# Side-chain replacements in a minibinder against Armadillo repeat-containing protein 7

The target is human Armadillo repeat-containing protein 7.

Target sequence: MAQKPKVDPHVGRLGYLQALVTEFQETQSQDAKEQVLANLANFAYDPSNYEYLRQLQVLDLFLDSLSEENETLVEFAIGGLCNLCPDRANKEHILHAGGVPLIINCLSSPNEETVLSAITTLMHLSPPGRSFLPELTATPVVQCMLRFSLSASARLRNLAQIFLEDFCSPRQVAEARSRQAHSALGIPLPRSVAPRQR

Starting binder: MVDKEELLKNIEKLEPDKDKEYLEELIEQVKESPNVEDFVKMLATQLEYVLNDAPDDYSDEEVRAMIRLIVKMILYLMQ

Structure prediction before any mutation:
Amino acid sequence: MAQKPKVDPHVGRLGYLQALVTEFQETQSQDAKEQVLANLANFAYDPSNYEYLRQLQVLDLFLDSLSEENETLVEFAIGGLCNLCPDRANKEHILHAGGVPLIINCLSSPNEETVLSAITTLMHLSPPGRSFLPELTATPVVQCMLRFSLSASARLRNLAQIFLEDFCSPRQVAEARSRQAHSALGIPLPRSVAPRQR
Amino acid sequence: MVDKEELLKNIEKLEPDKDKEYLEELIEQVKESPNVEDFVKMLATQLEYVLNDAPDDYSDEEVRAMIRLIVKMILYLMQ
Repeated sequence: MAQKPKVDPHVGRLGYLQALVTEFQETQSQDAKEQVLANLANFAYDPSNYEYLRQLQVLDLFLDSLSEENETLVEFAIGGLCNLCPDRANKEHILHAGGVPLIINCLSSPNEETVLSAITTLMHLSPPGRSFLPELTATPVVQCMLRFSLSASARLRNLAQIFLEDFCSPRQVAEARSRQAHSALGIPLPRSVAPRQR
Repeated sequence: MVDKEELLKNIEKLEPDKDKEYLEELIEQVKESPNVEDFVKMLATQLEYVLNDAPDDYSDEEVRAMIRLIVKMILYLMQ
């Protein structure tokens, strides 16, 4: 894990983070955007930064970045959200801002890192215990996890299997399996490309 | 006080069903500690290690057990 960036005590951490947000918003360089967003996501490893990141609306910056065509920005955004979302206030913001559909859309990414972070984020957004939020375990999500559980990638297979076993009800899994079986017997359901919001 | 370095060394050895009482005591100690944020940071870092690097040394079943433990601890500490 990377060390915290060096922060001038007289400028304060809030001021340093504000400068990063401003650079991200103003730069025309995709390389600079990637570097800054990665840096912001690294600050999300440390919960002592969460209040600063909320004040600077970094949660919304990450959520907006999930719709970027630049897959590296998407990867860093979902990674940042994954680090931030276990916090109660951050979780509530993500849920109220409509983040769940955006995170679910990341499951369709060709980038395995993006998919892994999306699955982990969905697990973190679940209420304690076996409470079910319907959107988090909707049939399309469970169908994705069923496919991922058969993946050659151990990382993807293991996360998906945990999601199915610990975060889905047996009825939800059975229903998703049944729908996959009907598709296998007939014309395959078209794979909807999740809309990337601008 | 929870010793973060000792916990990191031991987290891979913990079995949730076998070490349940220890894990419950540990979670309660951490929740009452001024170090909760550092502990969550440590757990998030360990989750990334387990996901990305541990499979070279552990079976899928062992990796899933570690992931389950880490996710459960994070959820309890931050909820």

All structures and binding outcomes here are computed predictions, with no experimental measurements behind them.

Round 1. Following Leu75Phe/Met78Lys/Gln79Met, the binder is predicted to hold the target about as tightly as the starting design, which remains the reference (the best design so far). At the end of binder helix 4, Phe75 trades target His124 for Pro127. Lys78 lets go of target Pro86 and Asp87, but the terminal Met79 picks them up, along with a backbone hydrogen bond to target Arg88. The contacts seem mostly to be redistributed.

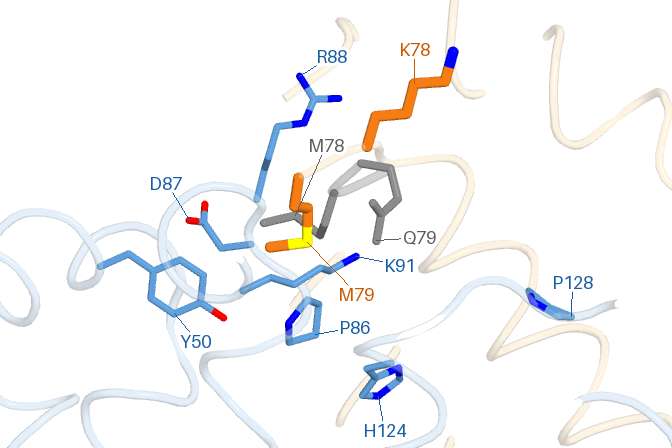
Gln79Met and Met78Lys near target Pro86, Asp87 and Arg88, with old side chains gray, new ones orange and target residues blue. Here and below, any dashes link polar atoms that lie close in one sampled model; the text counts only contacts that most of the models share.

Round 2. Per the model, binding after Lys41Tyr moves neither up nor down. On binder helix 3, Lys41 rests against target Tyr45. The tyrosine keeps that contact and hydrogen-bonds to the backbone of target Ala2, Gln3 and Lys4. Chain ends are often mobile, which may make these bonds worth little. Lys41 stays.

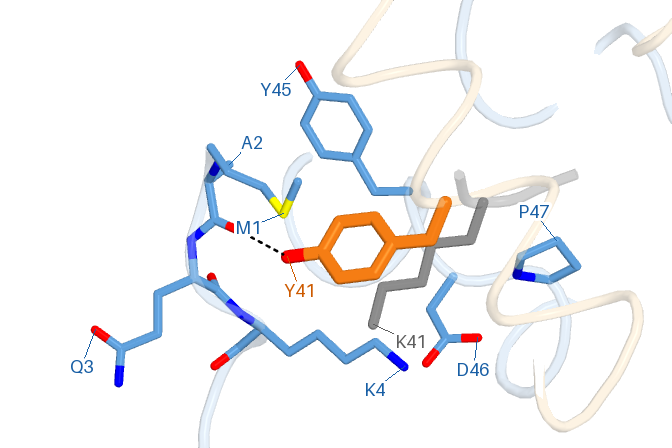
Lys41Tyr beside target Ala2, Gln3, Lys4 and Tyr45.

Round 3. In terms of predicted binding, Gln79Tyr is neither a gain nor a loss. The binder's last residue still touches target Pro128 and adds a hydrogen bond to target Lys91, while binder Arg68 slips off target Ile162. These changes may offset each other, and the replacement is set aside.

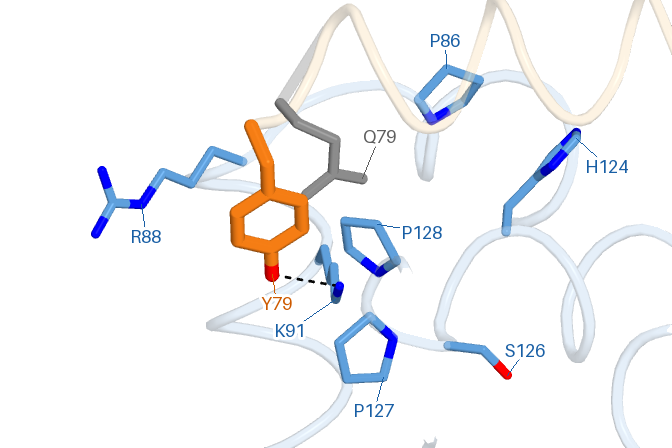
Gln79Tyr with target Lys91 and Pro128.

Round 4. With Asn52Tyr, the binder is expected to bind about as tightly as the reference. Asn52, on helix 3, hydrogen-bonds to target Arg155. The longer tyrosine lies against that arginine and bonds to target Glu113 instead, apparently an even exchange. The starting design is still the reference.

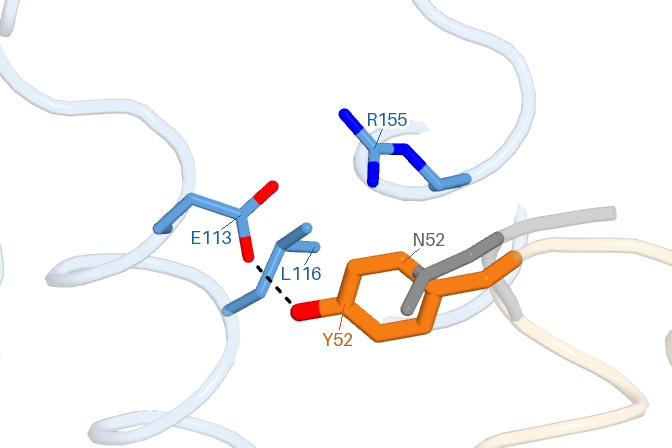
Asn52Tyr with target Glu113, Leu116 and Arg155.

Round 5. Modelled binding after Thr45Asn/Leu51Phe/Asn52Tyr probably moves downward. Along binder helix 3, Asn45 loses the threonine's glancing contact with target Tyr45, and Phe51 keeps target Leu159 but leaves Arg155. Tyr52 again bonds to target Glu113, this time without touching Arg155. Releasing that arginine could be the cost, though no single replacement can be blamed. None is kept.

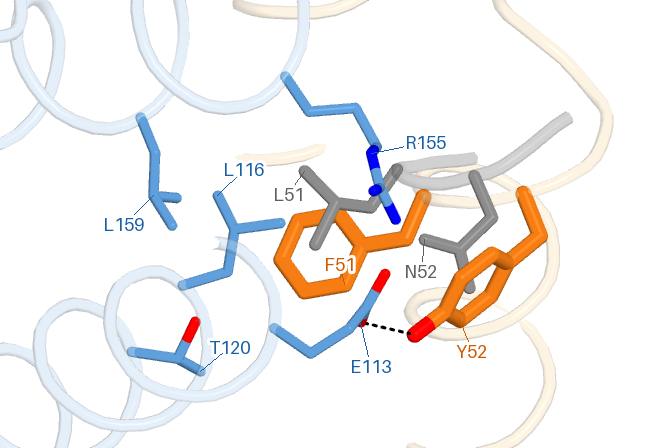
Leu51Phe and Asn52Tyr near target Glu113, Arg155 and Leu159.

Round 6. For predicted binding, Lys41Met/Glu48Ser/Arg68Tyr is a large step backward. In the reference, binder Lys41 and Glu48 engage target Tyr45, while Arg68 on helix 4 forms salt bridges with target Glu165 and Asp166. The variant cannot be placed reliably on the target, so its contacts are unknown. Disturbing both helices at once may be too much, and the set is dropped.

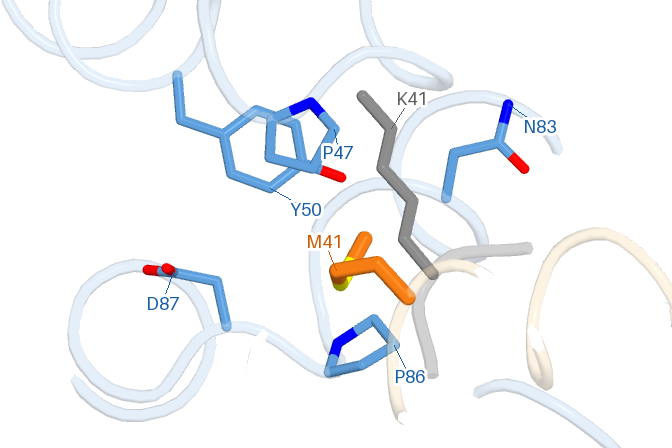
Lys41Met near target Pro47, Asn83 and Pro86, with the old binder laid onto the new pose.

Round 7. Following Glu48Arg/Leu75His/Gln79Glu, the binder is predicted to grip the target more tightly. Where Leu75 simply leans on target His124, His75 hydrogen-bonds to the backbone of target Met123 and Ser126 and nestles against His124 and the Ser126 to Pro128 loop. A polar ring plausibly suits this spot, since backbone groups at the end of a helix often lack partners. Binder Arg48 lies along target Tyr45 and bonds to Asn83, while binder Glu79 only grazes target Arg88. The credit cannot be divided, and all three enter the new reference.

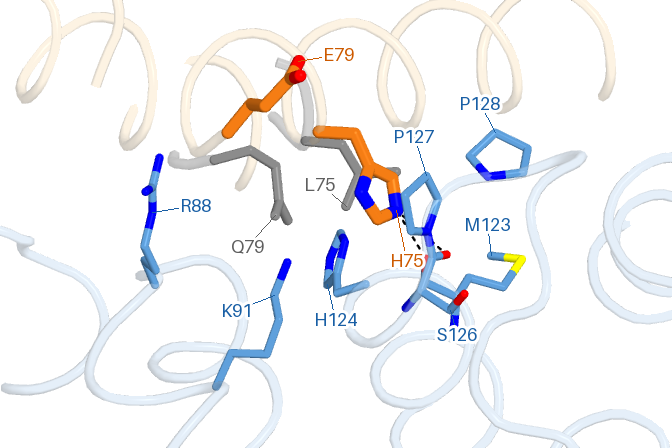
Leu75His and Gln79Glu with target Arg88, Met123, His124, Ser126 and Pro128.

Round 8. Per the model, binding after Glu37Asp/Ile67Leu/His75Leu moves sharply downward. Binder Asp37 still touches target Pro47. On helix 4, Leu67 keeps target Ile162 but loses Leu159, and Leu75 reaches target Pro127, Pro128 and Phe167 but cannot make the histidine's hydrogen bonds. The helix 4 losses look the likelier cause, and the round 7 design stands.

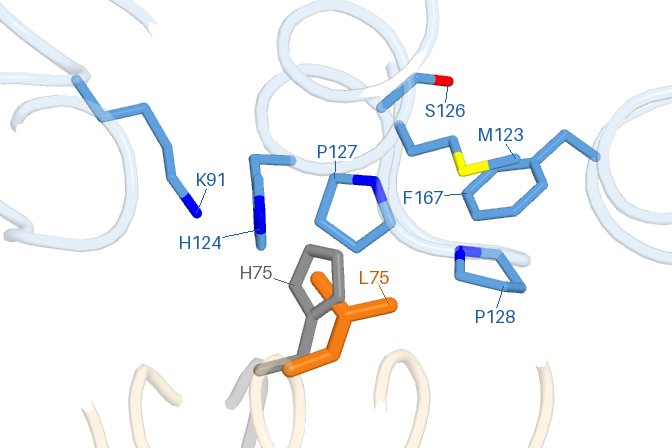
His75Leu among target Met123, Ser126, Pro127, Pro128 and Phe167.

Round 9. In computed binding, Asn52Asp/Asp60Gln/Arg68Ile is neither a gain nor a loss. Binder Asp52 moves from target Arg155 to Ala154. On helix 4, Gln60 swaps a salt bridge with target Arg157 for a hydrogen bond to Asn158, and Ile68 keeps only target Ile162, giving up Glu165 and Asp166. These salt bridges therefore seem dispensable, although the binder also shifts on the target, which may compensate. The reference is unchanged.

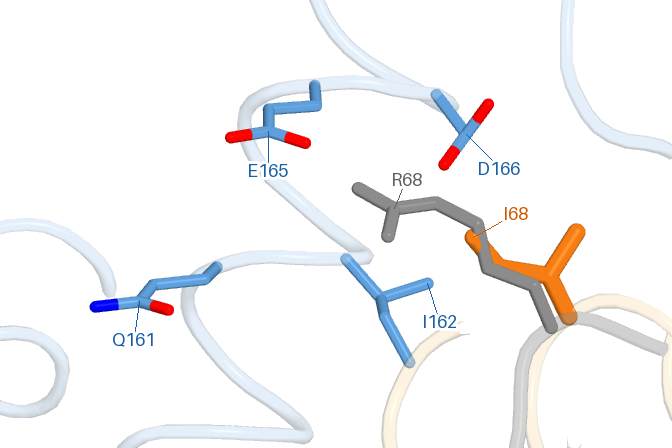
Arg68Ile with target Ile162, Glu165 and Asp166.

Round 10. With Glu37Phe/Leu51Ile/Val63Thr, the binder is expected to bind more tightly. The partners hardly change: Phe37 stays on target Pro47, Ile51 keeps target Leu159 while leaving Arg155, and Thr63 stays by target Asn158. Binder Arg48 also gains a hydrogen bond to target Tyr45. Aromatic rings often stack well on proline, and threonine suits a polar neighbor, but the contacts do not single out a cause. This becomes the reference.

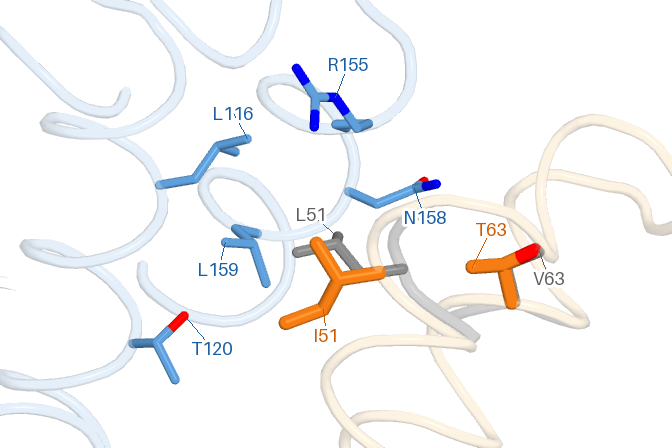
Leu51Ile and Val63Thr near target Arg155, Asn158 and Leu159.

Round 11. Modelled binding after Lys18Ile moves upward. Position 18 lies in a binder loop, and neither side chain makes lasting contact with the target. The contacts do not explain the gain, though an effect on the binder's own fold is possible. Ile18 is carried forward.

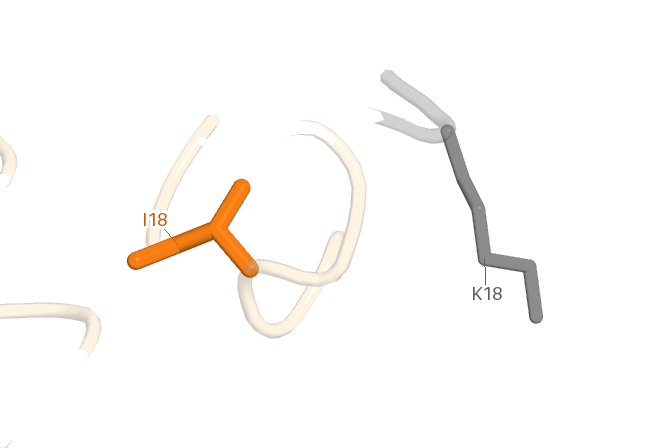
Lys18Ile, with the old binder laid onto the new pose and no target residue close enough to draw.

Round 12. For predicted binding, Ile18Leu is neither an advance nor a setback. Leucine also stays clear of the target, and contacts merely shuffle around binder helix 3. Either branched hydrophobic residue seems acceptable in this loop, and the reference keeps Ile18.

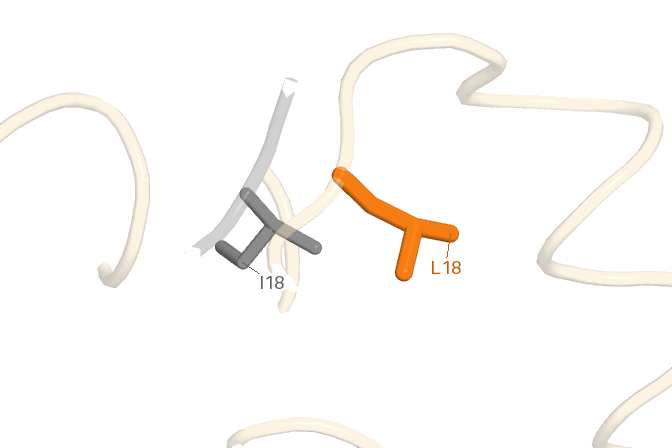
Ile18Leu, with the old binder overlaid on the new pose and no target residue within drawing range.

Round 13. Following Asp17Glu/Val40Gln/Met78Asn, the binder is predicted to bind more tightly. Glu17, in the binder loop, has no stable target partner. Gln40 touches target Pro47 as the valine does, and Asn78 keeps target Pro86 while losing Asp87. Binder Asn52 also settles against target Arg155. Polar side chains may suit these positions if they are partly exposed, but the contacts offer little explanation. All three join the reference.

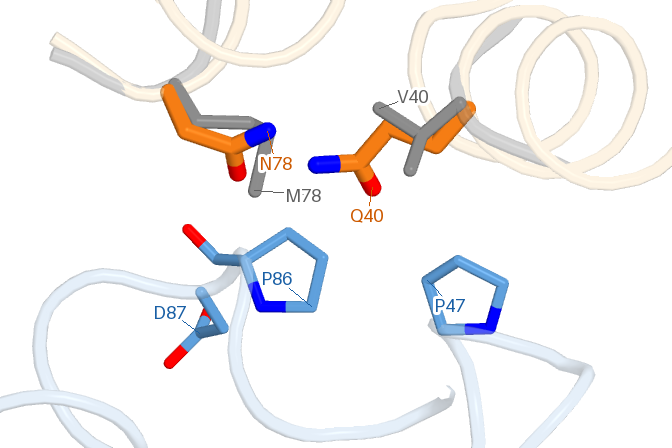
Met78Asn and Val40Gln with target Pro47, Pro86 and Asp87.

Round 14. Per the model, binding after Phe37Asp/Ile51Leu/Thr63Asn stays about level. Asp37 keeps target Pro47 but not Ser48, Leu51 keeps target Leu159 but not Arg155 (which Ile51 touches in the current reference), and Asn63 only brushes target Asn158. The round 10 side chains thus appear replaceable in this background. Binder Ile67 also loses target Leu159, suggesting that this loss alone does not account for round 8. The reference holds.

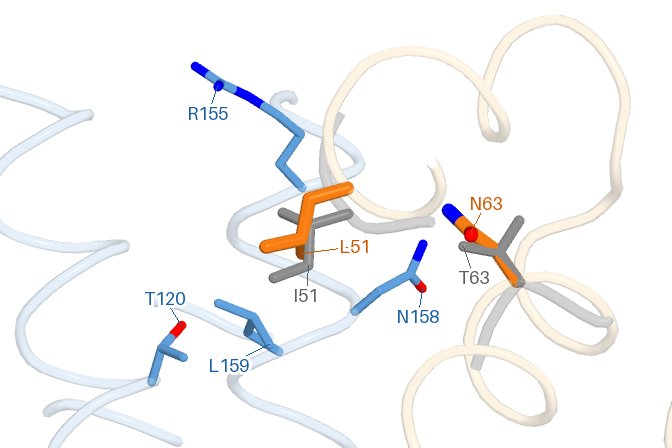
Ile51Leu and Thr63Asn near target Arg155, Asn158 and Leu159.

Round 15. In terms of predicted binding, Asn52Phe/His75Leu/Asn78Met is a step backward. Phe52 spreads over target Glu113, Leu116 and Ser117, and Met78 adds target Lys91 and a backbone hydrogen bond with Arg88. Leu75 touches target His124 and Phe167 but forfeits the bonds to Met123 and Ser126. His75Leu is shared with round 8, which points to the histidine's importance without isolating it. The set is discarded.

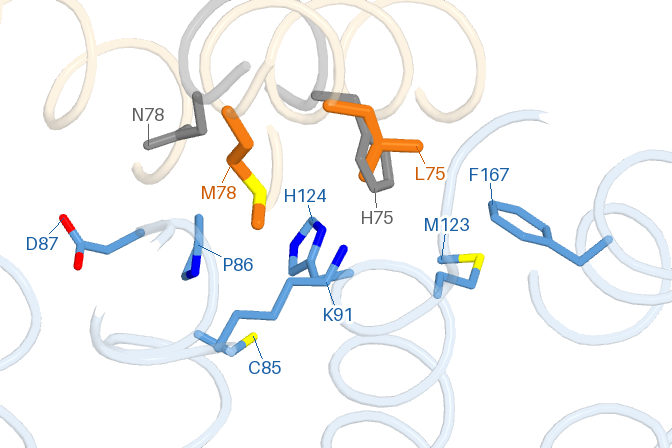
His75Leu and Asn78Met with target Pro86, Lys91, Met123, His124 and Phe167.

Round 16. With Arg64Gln, the binder is expected to bind about as tightly as the reference. On helix 4, the glutamine preserves the hydrogen bond to target Asn158 and the packing against Ile162, and also bonds to target Gln161. Reach and hydrogen bonding seem to matter more here than charge. Arg64 stays.

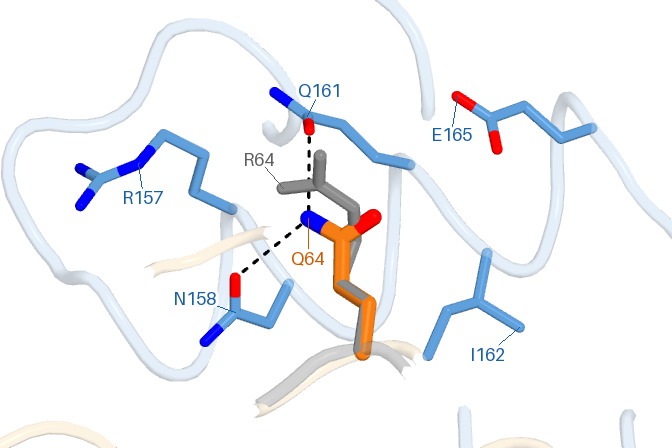
Arg64Gln with target Asn158, Gln161 and Ile162.

The best design overall comes from round 13 and is predicted to bind far better than the start, with a confidently modelled interface. It carries Asp17Glu/Lys18Ile/Glu37Phe/Val40Gln/Glu48Arg/Leu51Ile/Val63Thr/Leu75His/Met78Asn/Gln79Glu.

Final binder: MVDKEELLKNIEKLEPEIDKEYLEELIEQVKESPNVFDFQKMLATQLRYVINDAPDDYSDEETRAMIRLIVKMIHYLNE

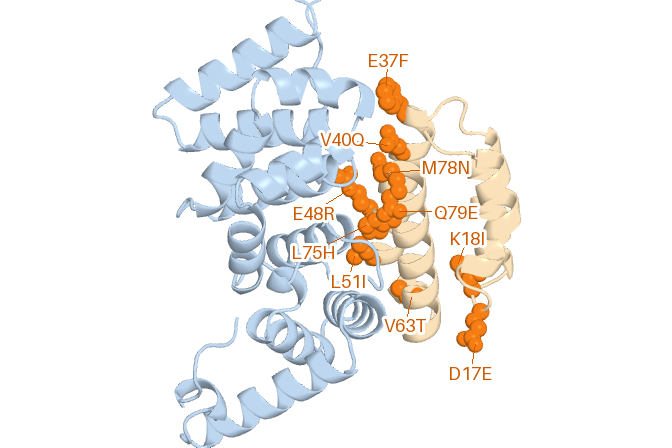
The final complex, with the target pale blue, the binder pale orange and side chains that differ from the start as orange spheres.

The predictions favor an interface carried by binder helices 3 and 4. On helix 4, the best-supported preference is histidine at 75, hydrogen-bonding to the backbone of target Met123 and Ser126, although it is never tested alone. Nearby, binder Ile74 and Asn78 cover target Pro86. Further along, the favored design has isoleucine at 67 against target Leu159 and Ile162, and a long hydrogen-bonding side chain at 64 for target Asn158. Binder Asp60 and Arg68 complement the target's charges but appear replaceable.

On helix 3, the predictions favor arginine at 48 beside target Tyr45, a branched aliphatic residue at 51 for target Leu159, and asparagine at 52 for target Arg155, though tyrosine is tolerated there. Binder Phe37 and Gln40 cover target Pro47, with some latitude at 37. Away from the interface, isoleucine or leucine at binder position 18 is preferred to lysine.

The combinations to avoid are those that return position 75 to leucine, that change 41, 48 and 68 together as in round 6, and probably those that put aromatic rings at both 51 and 52. Extra contacts from a lone tyrosine at 41, 52 or 79 bring no predicted gain in binding.